The target was a bacterial OB-fold domain-containing protein from Domibacillus.

Target sequence: MKKWIAAAAAAIVLSACSAEEEMVQSTFSEGTESIIEEPSEEELAEQMKEEAVPAKFTELNADEPPVGKKVAATGRVTEVIEPGLTGSFSLQAPDGTYVIMNATQTEVEINESVTVYGTVAVEKAKDGTPAINAVIVEK

Starting nanobody sequence: QLQLVESGGGLVQAGGSLRLSCTASGSSLYMGWFRQGPGKEREFVAVIHVIEGTTYYVDSVKGRFTISRDNAKNTLYLQMNSLKSEDTAVYYCAASRLSPMYYLNWGKGTRVTVSS

Predicted complex (target, then binder):
Amino acid sequence: MKKWIAAAAAAIVLSACSAEEEMVQSTFSEGTESIIEEPSEEELAEQMKEEAVPAKFTELNADEPPVGKKVAATGRVTEVIEPGLTGSFSLQAPDGTYVIMNATQTEVEINESVTVYGTVAVEKAKDGTPAINAVIVEK
Amino acid sequence: QLQLVESGGGLVQAGGSLRLSCTASGSSLYMGWFRQGPGKEREFVAVIHVIEGTTYYVDSVKGRFTISRDNAKNTLYLQMNSLKSEDTAVYYCAASRLSPMYYLNWGKGTRVTVSS
Repeated sequence: MKKWIAAAAAAIVLSACSAEEEMVQSTFSEGTESIIEEPSEEELAEQMKEEAVPAKFTELNADEPPVGKKVAATGRVTEVIEPGLTGSFSLQAPDGTYVIMNATQTEVEINESVTVYGTVAVEKAKDGTPAINAVIVEK
Repeated sequence: QLQLVESGGGLVQAGGSLRLSCTASGSSLYMGWFRQGPGKEREFVAVIHVIEGTTYYVDSVKGRFTISRDNAKNTLYLQMNSLKSEDTAVYYCAASRLSPMYYLNWGKGTRVTVSS
């Protein structure tokens, strides 16, 4: 149990670091590079939306889901599982249901239609439902 | 506006221990600790994925420092053991909403001084 968590954690960090390095570029120049060349949060969000591909339920529900893959899902909120800062909700999309781990400041309500952008989670939900770690929620 | 407030810094003898805390006013995907020693550039210390709980450390602190988080209190911790004089620095809490490599939200820092 502990061994698997550490291995999965290392894999996620390495994958996320590799992907984020392609999104962020620093210019080495004495005196100014880090302040001027750092991307804005809006630029990082736009890159996430550009790189994300539509989630496919059969792929994310597989025995070995593509952990860390950037995905988007659009659907209707059918349940708010946990409200608050690191909350979660169920999203019913045309191809299946996903659990969304909400890492945003955007609250959702039952029956709202939303699009989420994020990465495929390391673990599925407790009931086996595929999970997405969302960093963007759009209504 | 994500606000980060550090505490727990102070003076400690080499070999001692200290625990830093950082309270966050909102959500983020990654939280971490950075430090800046006298006359040095800011360097990465440790990061935690807020949802998955996974951690990564700079090699110089592995086995001595432990990053952790209390989700209910939205508080990040850094347990620092076996402190060395080279650990002397201002320690900053940082958060990133989207990237483990790029941190746009920073605390004001808390000073740690390790005396011999």

Every structure and every verdict on binding below came from computational prediction, not from measurement.

Round 1 made Y30T/T54V in the starting nanobody, and the pair underperformed in silico. Neither original residue had a consistent contact with the target, yet the variant could not be placed reliably. The contacts did not explain the loss, and neither mutation could be blamed alone.

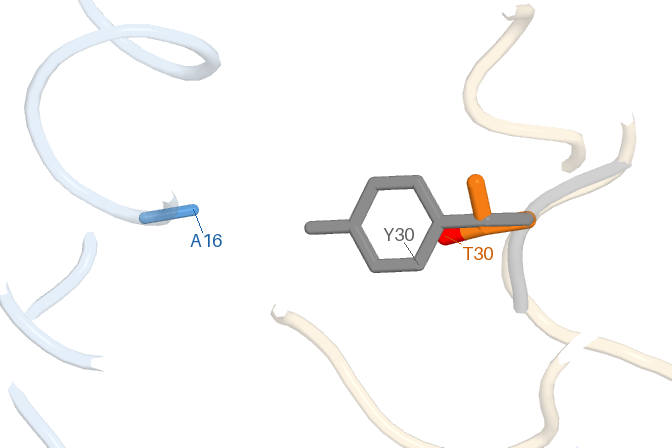
Y30T near target A16, overlaid on the earlier pose, with the old side chain gray, the new one orange and the target blue. The close-ups each come from a single predicted structure, whose polar contacts are dashed; the text follows the consensus of the predictions, so the two can differ.

In round 2, Y102R weakened the modelled interaction. The binder's tyrosine had rested against target E38, P39 and L44, whereas the arginine variant had no dependable binding pose. Despite the nearby glutamate, this patch appeared to suit an aromatic ring better than a flexible, charged chain.

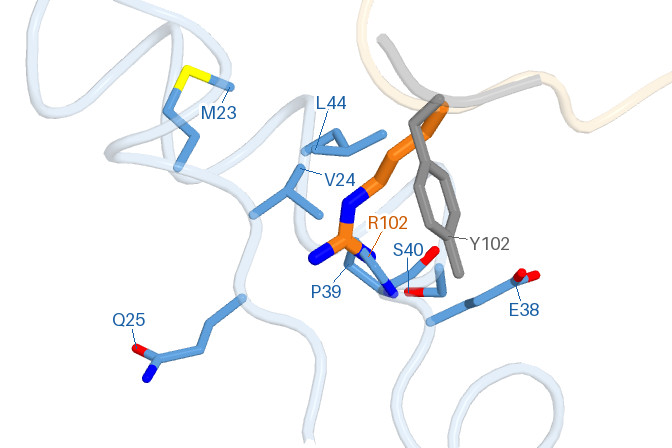
Y102R overlaid on the earlier pose, near target E38, P39 and L44.

Round 3, M101D, left the modelled interaction about as strong as before. The pose moved, but neither methionine nor aspartate engaged the target consistently. The starting sequence remained the working design.

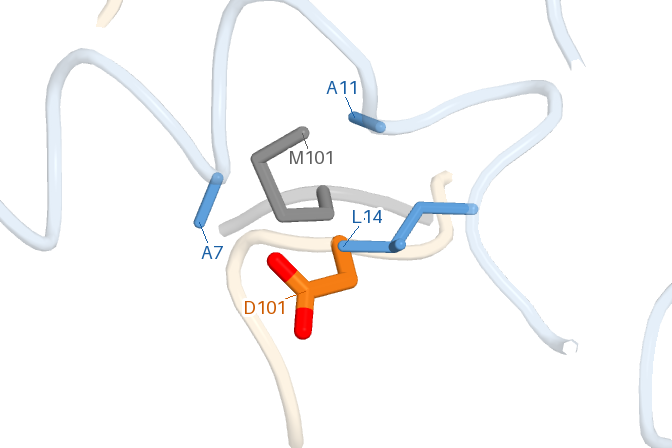
M101D near target A7, A11 and L14, with the old binder overlaid on the new pose.

S27L/E52H, in round 4, was expected to hurt. Binder S27 had hydrogen-bonded to the backbone of target L85 and touched target A103 and T104, while binder E52 had hydrogen-bonded to target N133 and the V122 backbone. The variant's placement was uncertain. Leucine cannot replace a hydroxyl's hydrogen bond, and histidine differs from glutamate in shape and charge, so either mutation could have been responsible.

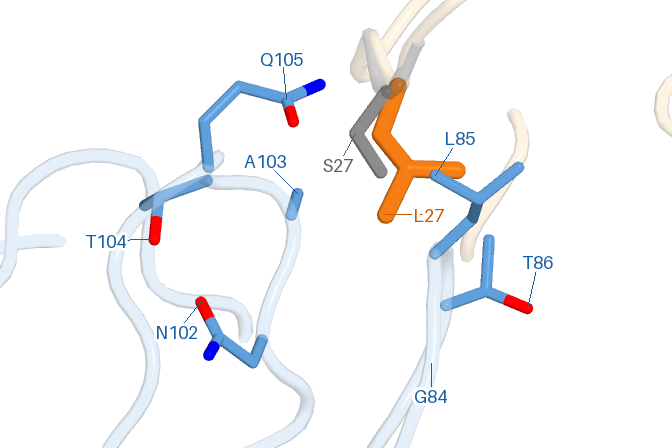
S27L overlaid on the earlier pose, near target L85, A103 and T104.

Round 5 tested L29W, which underperformed in silico. The binder's leucine had sat against target V135, and no reliable pose emerged with tryptophan. Both side chains are hydrophobic, so the indole's bulk was the likelier problem.

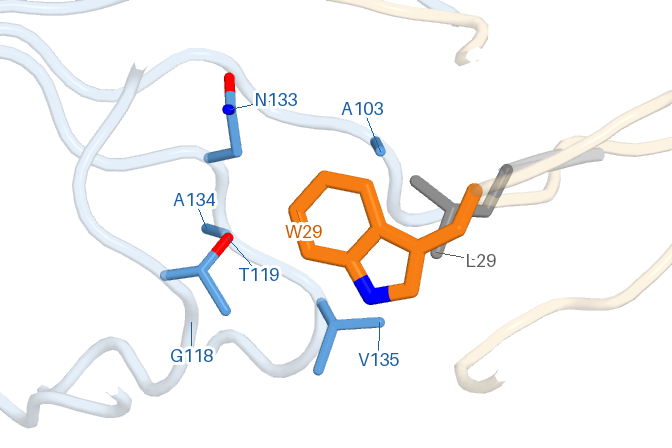
L29W beside target A103, N133 and V135.

With T54S/Y102R in round 6, the modelled interaction got weaker. Binder T54 had no regular partner, Y102 again gave up the ring that met target E38, P39 and L44, and the complex was poorly defined. Y102R had already hurt alone, and the serine did not rescue it.

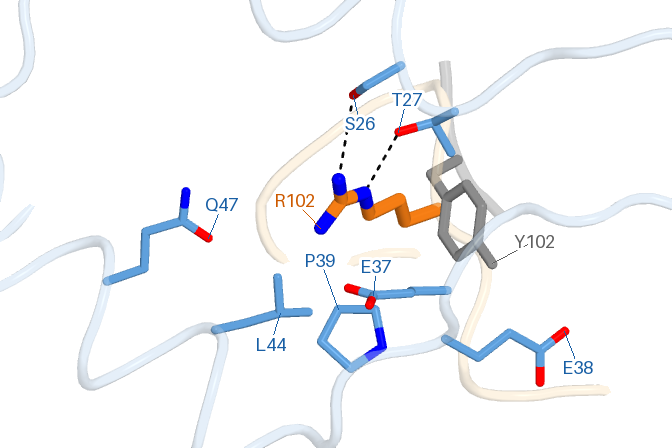
Y102R with target E37, E38, P39 and L44.

Round 7's L104I was expected to hurt. The binder's leucine had leaned on target E41, while the isoleucine variant found no convincing placement. The two residues are isomers, which suggested that branching next to the backbone suited this loop position poorly.

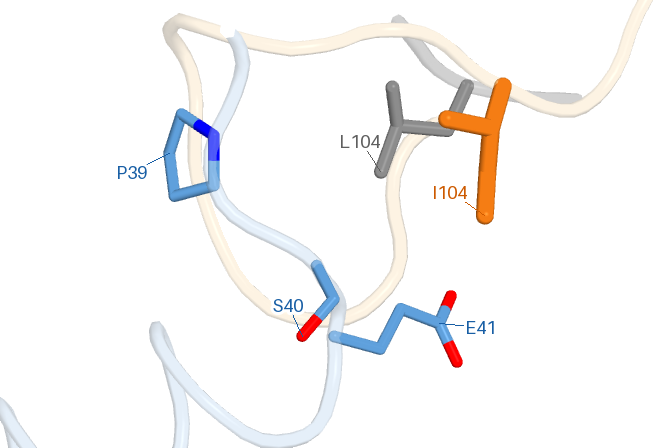
L104I beside target P39, S40 and E41.

In round 8, Y103F outperformed the working design in silico. The binder's tyrosine had made no lasting contact, but phenylalanine settled against A7 and A8 in a target helix. The pose moved, and binder S99 reached target L44. Removing the hydroxyl probably made the ring a better match for the small, nonpolar alanines. Y103F was carried forward.

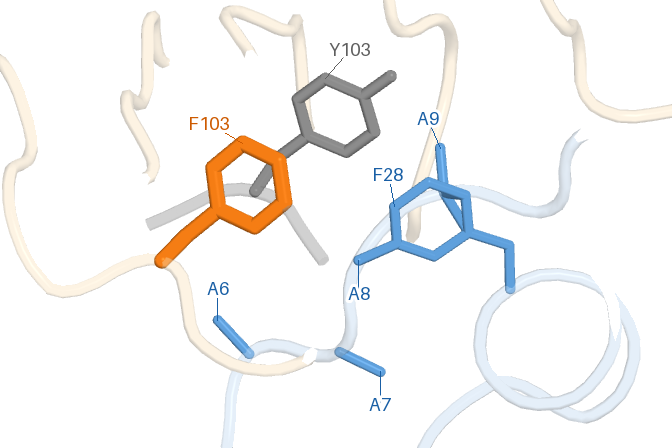
Y103F near target A6, A7, A8 and A9.

S28W/L98N made the modelled interaction much weaker in round 9. Binder S28 had only grazed target A103, whereas L98 had nestled among target E41, L44, V135 and I136. The variant could not be positioned with confidence. A polar amide in that largely hydrophobic patch was a plausible cause, although the bulky tryptophan could also have contributed.

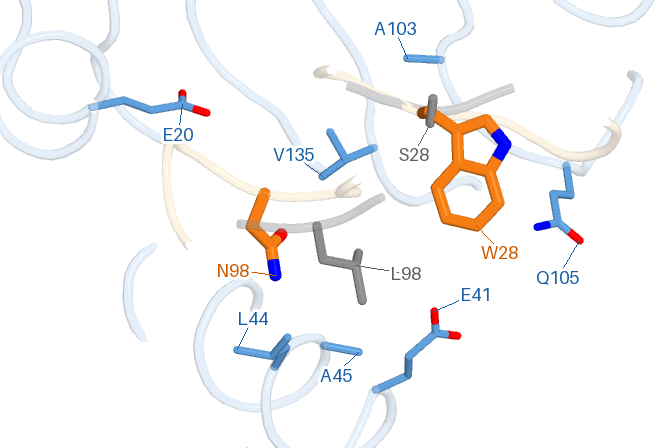
S28W/L98N overlaid on the earlier pose, near target L44, A103 and V135.

Round 10 introduced L98F, and the modelled interaction got stronger. Phenylalanine kept the leucine's contacts with target L44, V135 and I136, and in this model touched A45 in place of E41. Binder F34 and L104 picked up target A6 and K3, respectively, while binder S99 left target L44. The larger ring seemed to fill the hydrophobic space between helix and strand more fully. L98F joined Y103F in the working design.

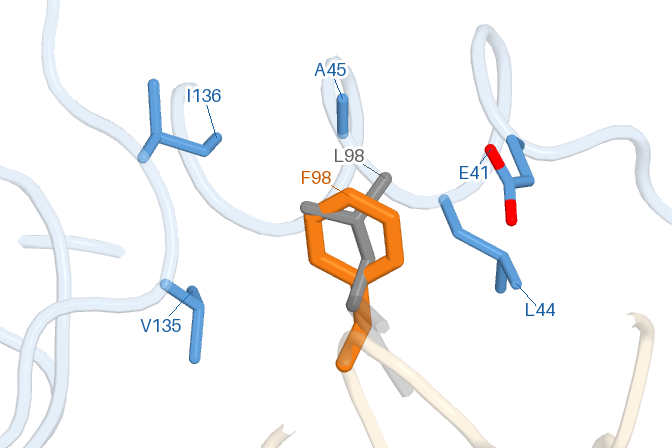
L98F among target E41, L44, A45, V135 and I136.

E52R, in round 11, underperformed badly in silico. The binder's glutamate had hydrogen-bonded to target N133 and the V122 backbone. In an altered pose, arginine still touched V122 and formed a salt bridge with target E20, but those hydrogen bonds were gone. The new charge pair apparently could not make up for a well-placed acceptor.

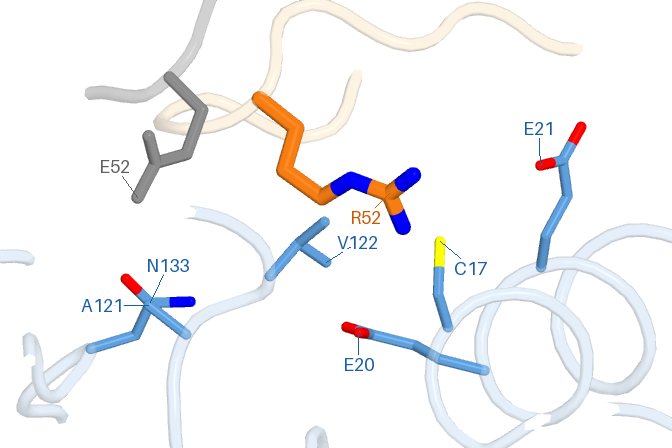
E52R near target E20, V122 and N133.

Round 12 combined I51H/Y56W and outperformed the working design in silico by a wide margin. Binder I51 had lain against target M101 and N133; histidine contacted target T86, M101 and N102 and hydrogen-bonded to the N102 backbone. Binder Y56 had touched target L14; tryptophan instead covered target A11 and I12 and hydrogen-bonded to the A11 backbone.

Binder S27 also gained contact with target T86 and hydrogen bonds to the backbone of target N102 and T104, while binder F34 and N74 let go of target A6 and L85. Rings that both pack and hydrogen-bond plausibly suited these stretches of exposed backbone, but neither mutation was tested alone. Both were kept.

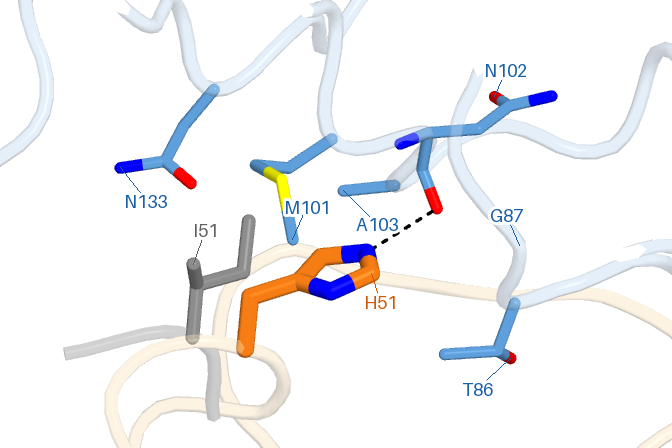
I51H among target T86, M101, N102 and N133.

In round 13, S28D was expected to hurt considerably. The binder's serine had only brushed target A103, and aspartate did little more against A103 and Q105. However, the pose changed, and neighbouring binder S27 lost its hydrogen bonds to target T86, N102 and T104. New packing by binder L29, N74 and R97 did not compensate, suggesting that the cost lay in disturbing S27.

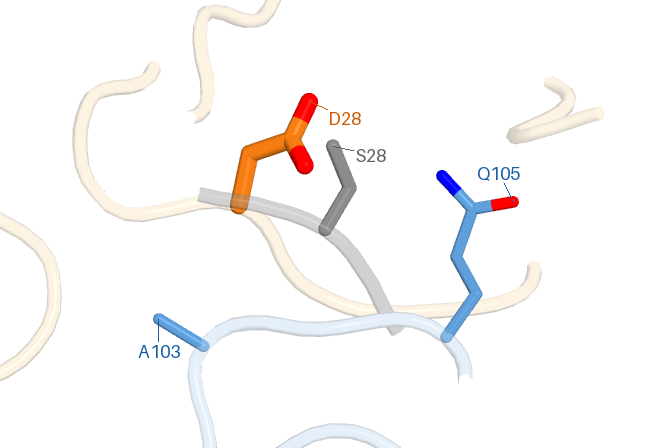
S28D beside target A103 and Q105.

Y102F sharply weakened the modelled interaction in round 14. The binder's ring stayed on target I5 and P39 but lost L44. Farther away, binder S27 exchanged its hydrogen bonds to target T86 and T104 for bonding to the L85 backbone, and binder L29 gained target A103 and N133. The tyrosine had shown no hydrogen bond to the target, so its hydroxyl may have mattered indirectly, by helping to seat the binder.

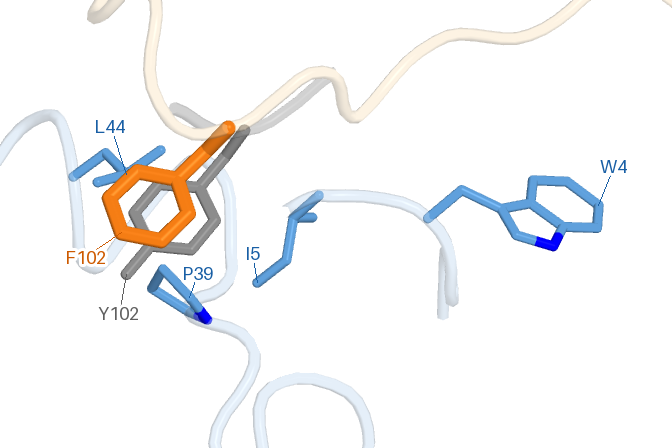
Y102F near target W4, I5, P39 and L44.

Round 15 tried E52W, which underperformed heavily in silico. Tryptophan kept a hydrogen bond to target N133 and spread across target M101, A121, V122, E123 and A131, but lost the glutamate's bond to the V122 backbone. Binder Y30 and F44 gained contacts, while binder S27 lost its backbone pairing with target T104 and binder N71 left target T86. Broader packing seemed a poor trade for those backbone hydrogen bonds.

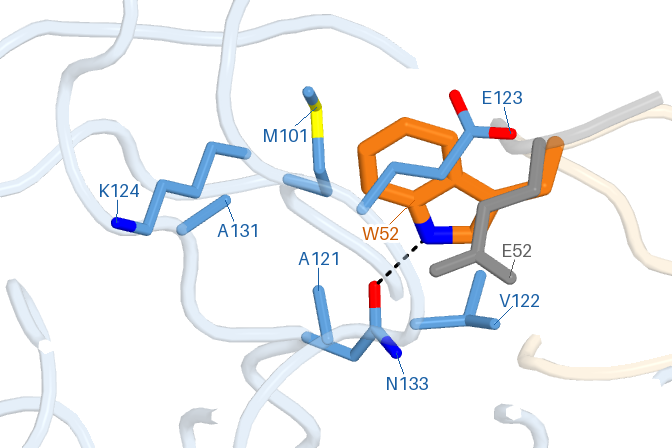
E52W among target M101, A121, V122 and N133.

With F98M in round 16, the modelled interaction got weaker. Methionine still reached target L44, A45, V135 and I136, but not E41, which phenylalanine touched in the working design by this stage. Binder L104 lost target E41 as well. A flexible chain probably filled the site less well than a rigid ring.

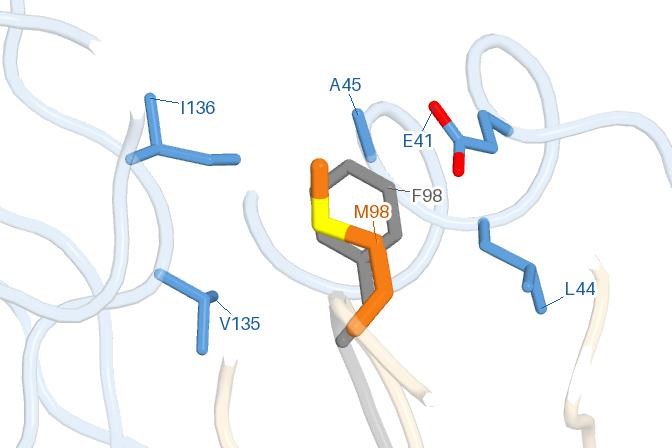
F98M among target E41, L44, A45, V135 and I136.

The best design overall was the working design from round 12, carrying I51H/Y56W/L98F/Y103F. It far outperformed the start in silico, and its interface was predicted with confidence.

Final nanobody sequence: QLQLVESGGGLVQAGGSLRLSCTASGSSLYMGWFRQGPGKEREFVAVIHVHEGTTWYVDSVKGRFTISRDNAKNTLYLQMNSLKSEDTAVYYCAASRFSPMYFLNWGKGTRVTVSS

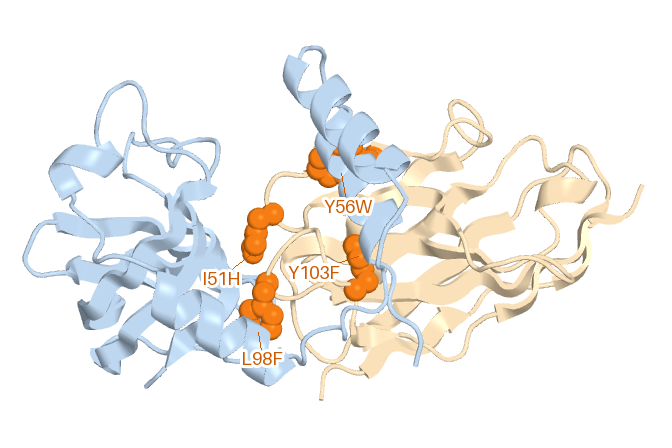
The whole final complex, with the target pale blue, the binder pale orange and the side chains that differ from the start as orange spheres.

Taken together, the predictions favored aromatic side chains on the target's nonpolar patches. At binder position 98, facing target L44, A45, V135 and I136, phenylalanine did better than leucine or methionine. Binder position 103, on target A8, preferred phenylalanine, whereas position 102, on target I5, P39 and L44, preferred tyrosine. Leucine was favored at binder position 29, against target V135, and at position 104, against target E41, which also formed a salt bridge with binder R97.

The predictions also favored hydrogen bonds to exposed target backbone: binder S27 to target N102 and T104, binder E52 to target V122, and the jointly introduced binder H51 and W56 to target N102 and A11. They argued against replacing binder E52 with a large or positive residue, putting aspartate beside S27, enlarging L29 to tryptophan, or treating Y102F and L104I as harmless swaps. Contacts gained at the expense of those backbone hydrogen bonds came with weaker predicted binding.